# Reading a Minibinder Interface on an L,D-Transpeptidase

Target, a bacterial L,D-TPase catalytic domain-containing protein: MQQRLSDLGYWNGTPDGQYGGLTAQAVMALQKAAGLGRDGVYGPSTRQALKAGVRPVSRIGGTGIEIDKARQLLLVVRGGAVTMVLNTSTGSGQPYTSGGVEYTATTPVGTYSVFRSVDHLDKGPLGDLWRPRYFNGGIAVHGAGSVPGYPASHGCARVTNAAMDMIWATNTMPIGSRVVVY

Starting binder, 63 residues: VPDPEEELRQMPEFMRKMMERAREIIEEARRNGISMEEFMRRMMELLRQFMNAMAGFGKPHIQ

In silico complex, binder last:
Amino acid sequence: MQQRLSDLGYWNGTPDGQYGGLTAQAVMALQKAAGLGRDGVYGPSTRQALKAGVRPVSRIGGTGIEIDKARQLLLVVRGGAVTMVLNTSTGSGQPYTSGGVEYTATTPVGTYSVFRSVDHLDKGPLGDLWRPRYFNGGIAVHGAGSVPGYPASHGCARVTNAAMDMIWATNTMPIGSRVVVY
Amino acid sequence: VPDPEEELRQMPEFMRKMMERAREIIEEARRNGISMEEFMRRMMELLRQFMNAMAGFGKPHIQ
Repeated sequence: MQQRLSDLGYWNGTPDGQYGGLTAQAVMALQKAAGLGRDGVYGPSTRQALKAGVRPVSRIGGTGIEIDKARQLLLVVRGGAVTMVLNTSTGSGQPYTSGGVEYTATTPVGTYSVFRSVDHLDKGPLGDLWRPRYFNGGIAVHGAGSVPGYPASHGCARVTNAAMDMIWATNTMPIGSRVVVY
Repeated sequence: VPDPEEELRQMPEFMRKMMERAREIIEEARRNGISMEEFMRRMMELLRQFMNAMAGFGKPHIQ
């Protein structure tokens, strides 16, 4: 299972034969790509999707990062091909207040470039961001302790802390990288 | 709160990367003969990305 997830591009850390949190995240990403329930549990329908080789296709082409808000997936694209699929959680669409001002938790649709990054915990009033890669004002891809199957952020695209460490270690989205949100 | 010293270090790197992307569009247009309309579309999109990034320096982060 873990190696098959990795072969299809669903990142789950280093395959170790144990169903851990990273494996559950990769299973959830497969479920999202397959249009299944997003519980992160490897059941019969999920097993069929894995056997069928279900994987998302790049909608934009080229090289960069695609954030699919409808599916809550982050795609790494190289030469038009999806090379890696991560579970993500984007803006919830809910109102929130910060500094006495009301905002909407939106991850805006558009094409952006990574322009700033912080190689450590970036502390803030709405919560802390693990090693963020900023692409739109205060909105980044960053590591978080929990990444549910639905949009739950204030506007950032959250991935697991381990996935974010992998993004940094492999230079997956350095400064200048294209980020497309749809 | 943004760190001004960090931004001073990263802004030149960002600008260099965006200039590289602009050069790549120019080189593709010269070699593959893309239409003037398509060239302008790609350059305007890159400019929009650049202007958006420049406006993002100094802004507080969101979670």

The binder lays two helices against the target's strands, around Thr111 to Ser117, and extends a C-terminal tail toward Leu126 and His154. Throughout, residues numbered above 100 are the target's, and the rest are the binder's. None of these binders has been made or tested; all structures and binding effects are predictions. Each mutant is compared with the baseline, the best design up to that point.

## The two helices

Problem: Is it true that E13D would leave binding to the target unaffected?

Solution: No, predicted binding drops. Both Glu13 and the shorter aspartate touch Ile175 from helix 1, but Gln10 loses Ile175 and Phe57 loses Arg116. Since the charge is unchanged, reach or aspartate's poorer helix propensity may be responsible.

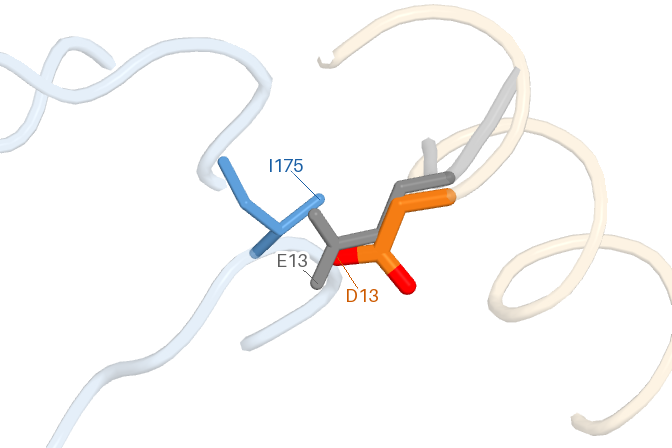
E13D beside the target's Ile175, with the old side chain gray, the new one orange and target residues blue. In every panel, a dashed line is a polar contact in that particular model; the text follows the consensus of the predictions, so the two can differ.

Problem: Does A53T compromise recognition of the target?

Solution: Yes, modelled recognition suffers. Like Ala53 in helix 2, threonine rests against Phe115, and it adds a hydrogen bond to the Ser113 backbone. However, Arg116 loses its salt bridge with Glu7 and its contact with Phe57, suggesting that the branched side chain crowds the interface.

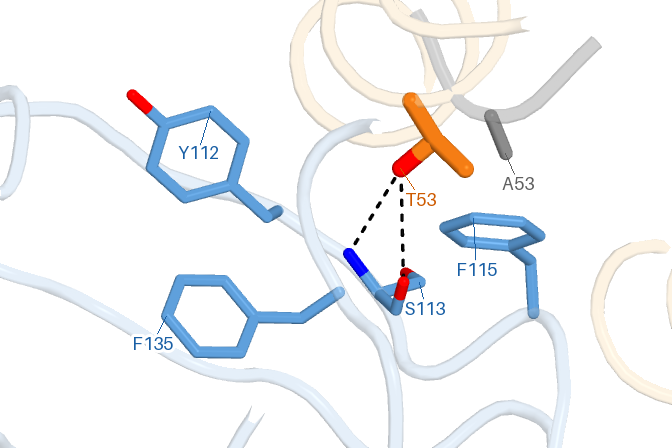
A53T near the target's Ser113 and Phe115.

Problem: How would K17Q change the binder's engagement with the target?

Solution: Predicted engagement is about the same, and the baseline stays. Glutamine lies against Gly176 as Lys17 does, so this helix 1 position apparently needs no positive charge.

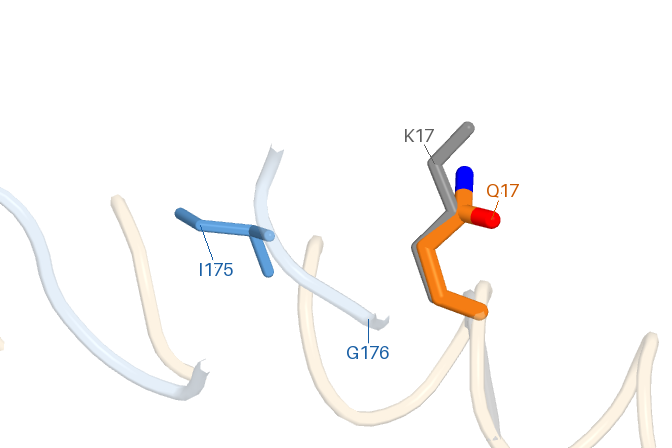
K17Q beside the target's Ile175 and Gly176.

Problem: Would Q49H leave binding unaffected?

Solution: No, computed binding falls. Histidine keeps Gln49's packing on Thr111 and Tyr112 and its hydrogen bond to Ser113, adding one to the Thr111 backbone. Yet Met18 leaves Ser113 and Asn52 leaves Tyr112, so the rigid ring may disturb its neighbours.

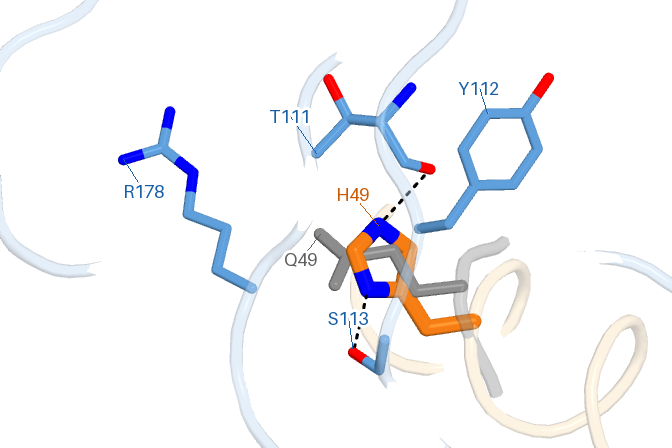
Q49H with the target's Thr111, Tyr112 and Ser113.

Problem: Does Q10H compromise recognition?

Solution: Yes, predicted recognition is poorer. Histidine preserves Gln10's hydrogen bonds to Ser117 and its contact with Ile175, but packs against Ser117 in place of Arg116. Met18 also loses Ser113. Flexible glutamine probably fits this spot better.

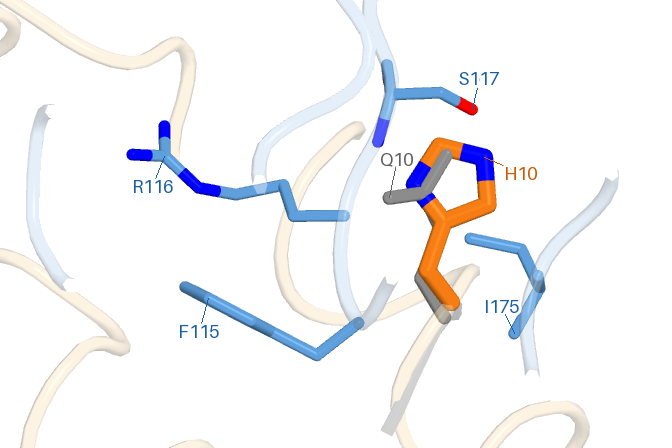
Q10H among the target's Arg116, Ser117 and Ile175.

Problem: How would G56D change engagement?

Solution: It greatly weakens predicted engagement. Gly56, at the end of helix 2, only grazes Phe115 and Gly137, and the mutant cannot be placed reliably on the target. There is probably no room here for a charged side chain.

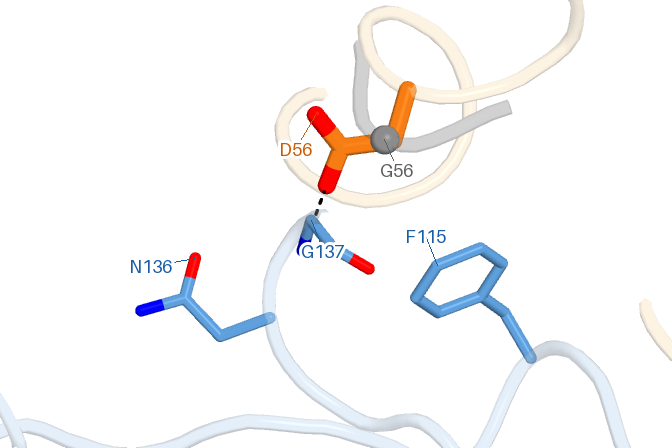
G56D near the target's Phe115 and Gly137.

Problem: Is it true that K17W would leave binding unaffected?

Solution: No, predicted binding drops sharply. Lys17 touches Gly176, whereas the tryptophan mutant yields no trustworthy bound structure. Since glutamine is tolerated, the ring's bulk is a likelier cause than the lost charge.

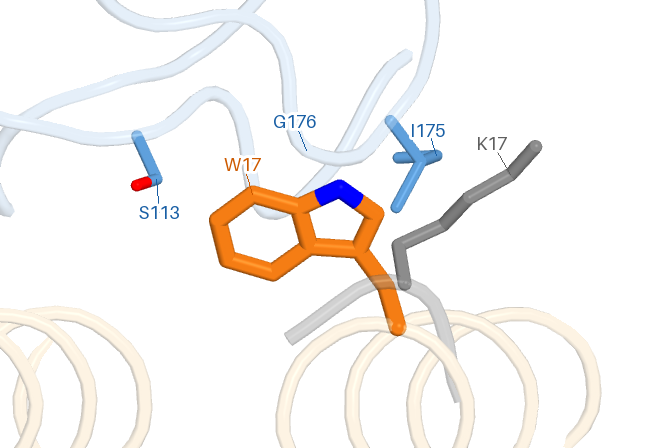
K17W near the target's Ile175 and Gly176.

## The tail and the end of helix 2

Problem: Does P60M compromise recognition?

Solution: No, modelled recognition is essentially unaffected, and the baseline stays. Pro60 in the tail only brushes Gly138. Methionine reaches Pro125 while Phe57 loses Arg116, changes that may offset each other.

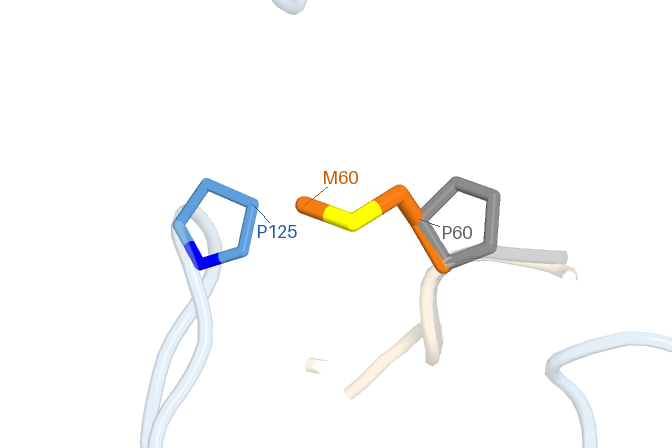
P60M beside the target's Pro125.

Problem: How would N52F change engagement?

Solution: It weakens computed engagement. Asn52 packs on Tyr112 and hydrogen-bonds to Asn136. Phenylalanine touches both but cannot form that bond, and Phe57 loses Arg116. A large ring seems ill suited to this partly polar patch.

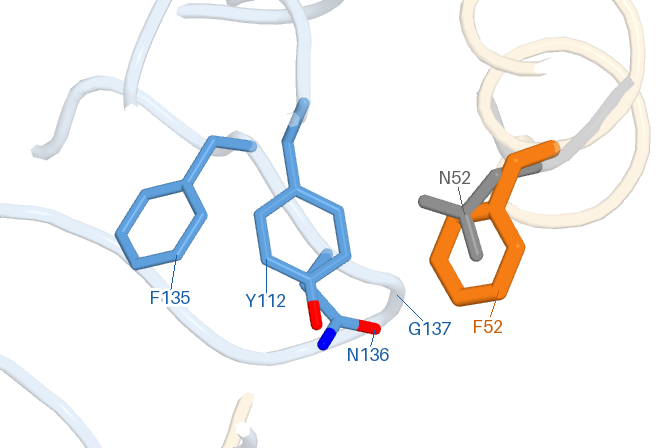
N52F with the target's Tyr112 and Asn136.

Problem: Would Q63D leave binding unaffected?

Solution: No, predicted binding rises, and this mutant becomes the baseline. The terminal Gln63 hydrogen-bonds to Arg158 and, through its backbone, to His154. Aspartate forms a salt bridge with Arg158, hydrogen-bonds to His142 and His154, and extends the backbone bonding to Gly155 and Cys156. It keeps Leu126 but trades Gly127 and Leu129 for packing on Ser153 and His154. A short, negative side chain appears to complement this pocket of arginine and histidines.

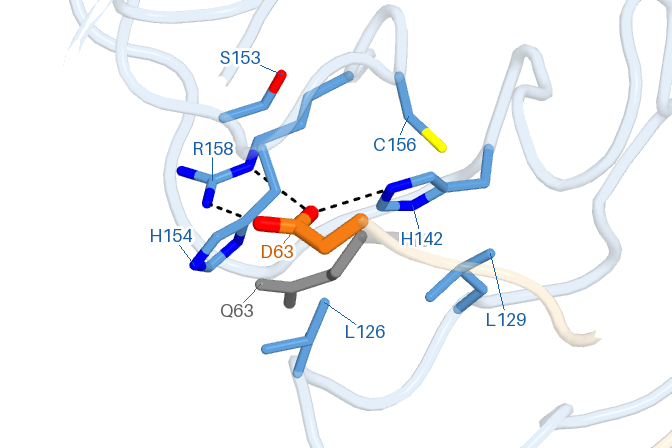
Q63D among the target's His142, His154, Cys156 and Arg158.

Problem: Does N52Q compromise recognition?

Solution: Yes, predicted recognition declines. In the new baseline, Asn52 simply packs on Tyr112. Glutamine keeps that contact and hydrogen-bonds to Asn136, while Glu45 loses Thr111. Both glutamine and phenylalanine fare worse, so size may matter more here than a bond to Asn136.

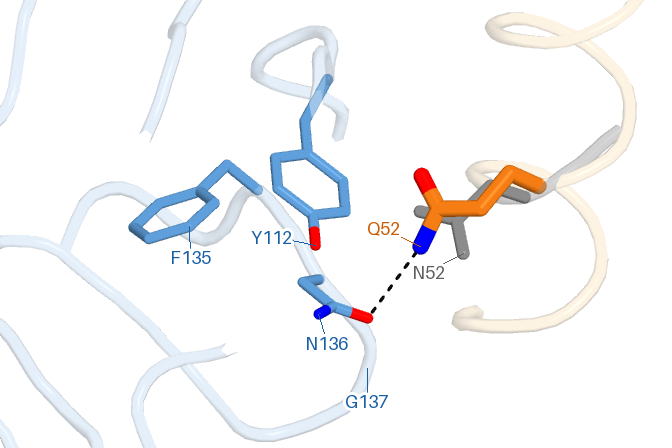
N52Q with the target's Tyr112 and Asn136.

Problem: How would A53G change engagement?

Solution: It strengthens modelled engagement, and the substitution joins Q63D in the baseline. Ala53 presses on Phe115, which glycine scarcely reaches. Asn52 exchanges Tyr112 for a hydrogen bond to the Phe135 backbone, while Gln10 loses a bond to Ser117 and Lys17 leaves Gly176. These contacts do not readily explain the gain, but the threonine result also suggests that helix 2 sits best with little bulk here.

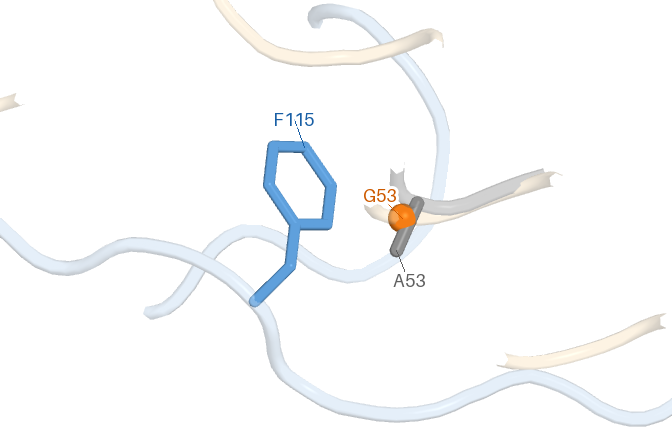
A53G opposite the target's Phe115.

## The strand-facing surface and the tail

Problem: Is it true that F14R would leave binding unaffected?

Solution: No, predicted binding falls steeply. From helix 1, Phe14 covers Ser113, Val114, Phe115 and Ile175. With arginine, no dependable binding arrangement emerges, probably because burying a charge against this largely nonpolar patch is costly.

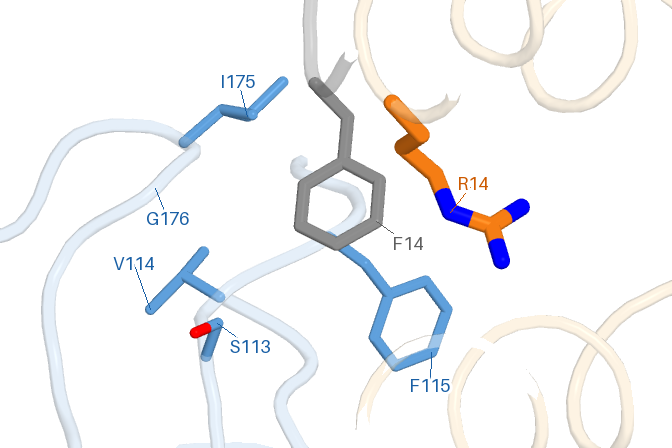
F14R over the target's Val114, Phe115 and Ile175.

Problem: Does E13Y compromise recognition?

Solution: No, computed recognition is about the same, and the baseline stays. Tyrosine takes over Glu13's contact with Ile175. Given the aspartate result, the position seems to need reach or helix compatibility more than negative charge.

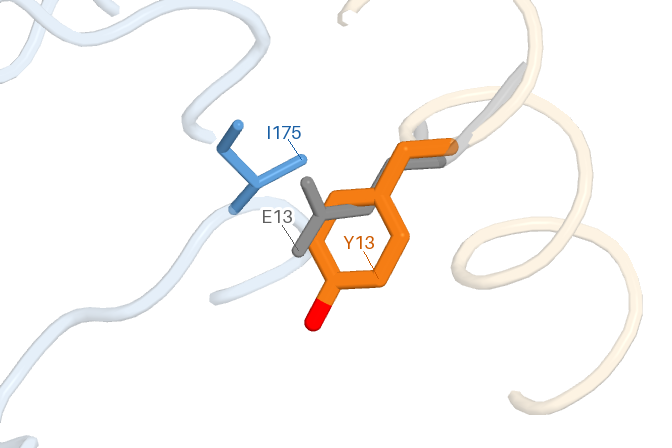
E13Y beside the target's Ile175.

Problem: How would F57Q change engagement?

Solution: It severely weakens predicted engagement. Just past helix 2, Phe57 packs on Phe115 and Arg116; glutamine offers only a hydrogen bond to the Phe115 backbone. Despite some gains elsewhere, Gln10 loses its packing on Arg116 and Ile175, and Phe14 loses Ser113. The ring likely helps seat helix 1 as well.

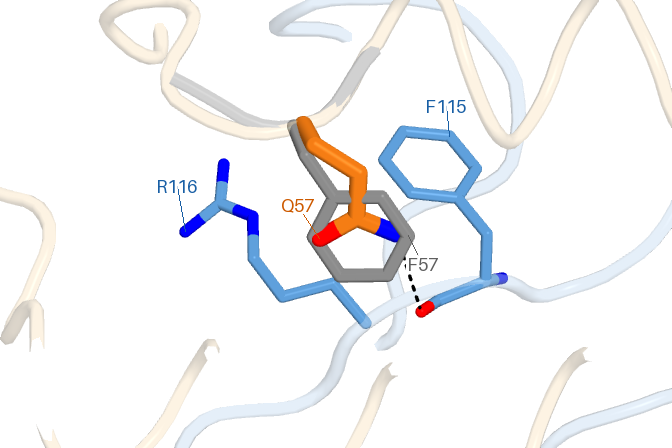
F57Q with the target's Phe115 and Arg116.

Problem: Would E45W leave binding unaffected?

Solution: No, modelled binding drops. In this baseline, Glu45 of helix 2 hardly meets Thr111. Tryptophan packs against it, Asn52 regains Tyr112, and His61 reaches Gly138. The added contacts leave the decline unexplained.

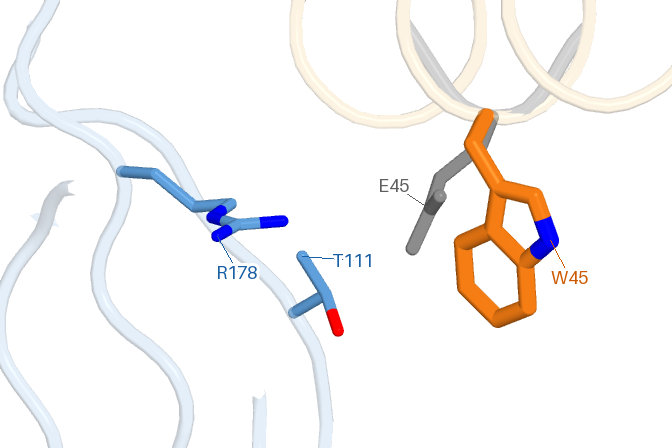
E45W near the target's Thr111 and Arg178.

Problem: Does H61P compromise recognition?

Solution: No, predicted recognition improves, and the substitution is kept. His61 touches Asp122, Leu129 and Tyr134 and hydrogen-bonds to the Lys123 backbone. Proline gives up Asp122 and that bond, nestling against Gly124, Leu129 and Tyr134. Neighbouring Ile62 shifts onto Gly138 from Leu126, Ile139 and Gly155. Proline's nonpolar ring may suit this surface while stiffening the tail in its bound shape.

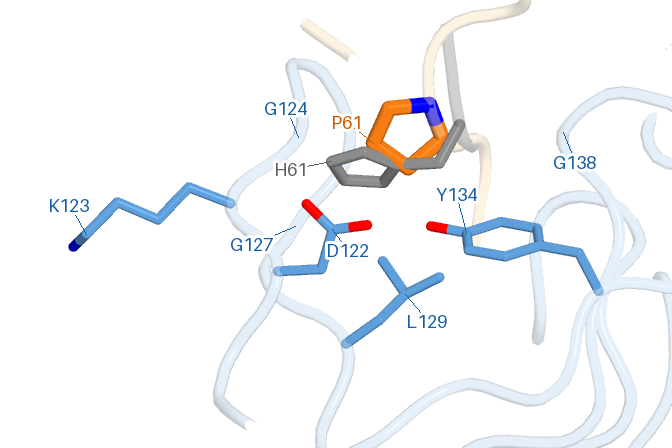
H61P against the target's Gly124, Leu129 and Tyr134.

## What the target wants

The best design combines A53G, H61P and Q63D. It is predicted to bind far better than the starting binder, with a confidently modelled interface.

Final binder: VPDPEEELRQMPEFMRKMMERAREIIEEARRNGISMEEFMRRMMELLRQFMNGMAGFGKPPID

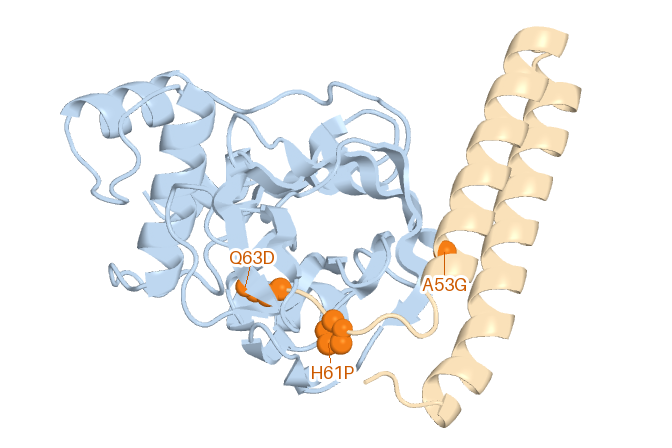
The final complex, with the target pale blue, the binder pale orange and the side chains that differ from the start as orange spheres.

The predictions favor aromatic rings at binder positions 14 and 57, covering the target's surface around Phe115, with glycines at 53 and 56 where helix 2 approaches it. They favor glutamines at 10 and 49, bonding to Ser117 and Ser113, a compact asparagine at 52, and glutamate over tryptophan at 45. In the tail, they favor proline at 61 against Leu129 and Tyr134, and aspartate at 63 facing Arg158, His142 and His154.

There is some latitude for tyrosine at 13, glutamine at 17 and methionine at 60. The predictions argue against polar or charged replacements for Phe14 and Phe57, aspartate at 13 or 56, and added bulk at 17, 52 or 53. An extra hydrogen bond or contact does not by itself make a design better.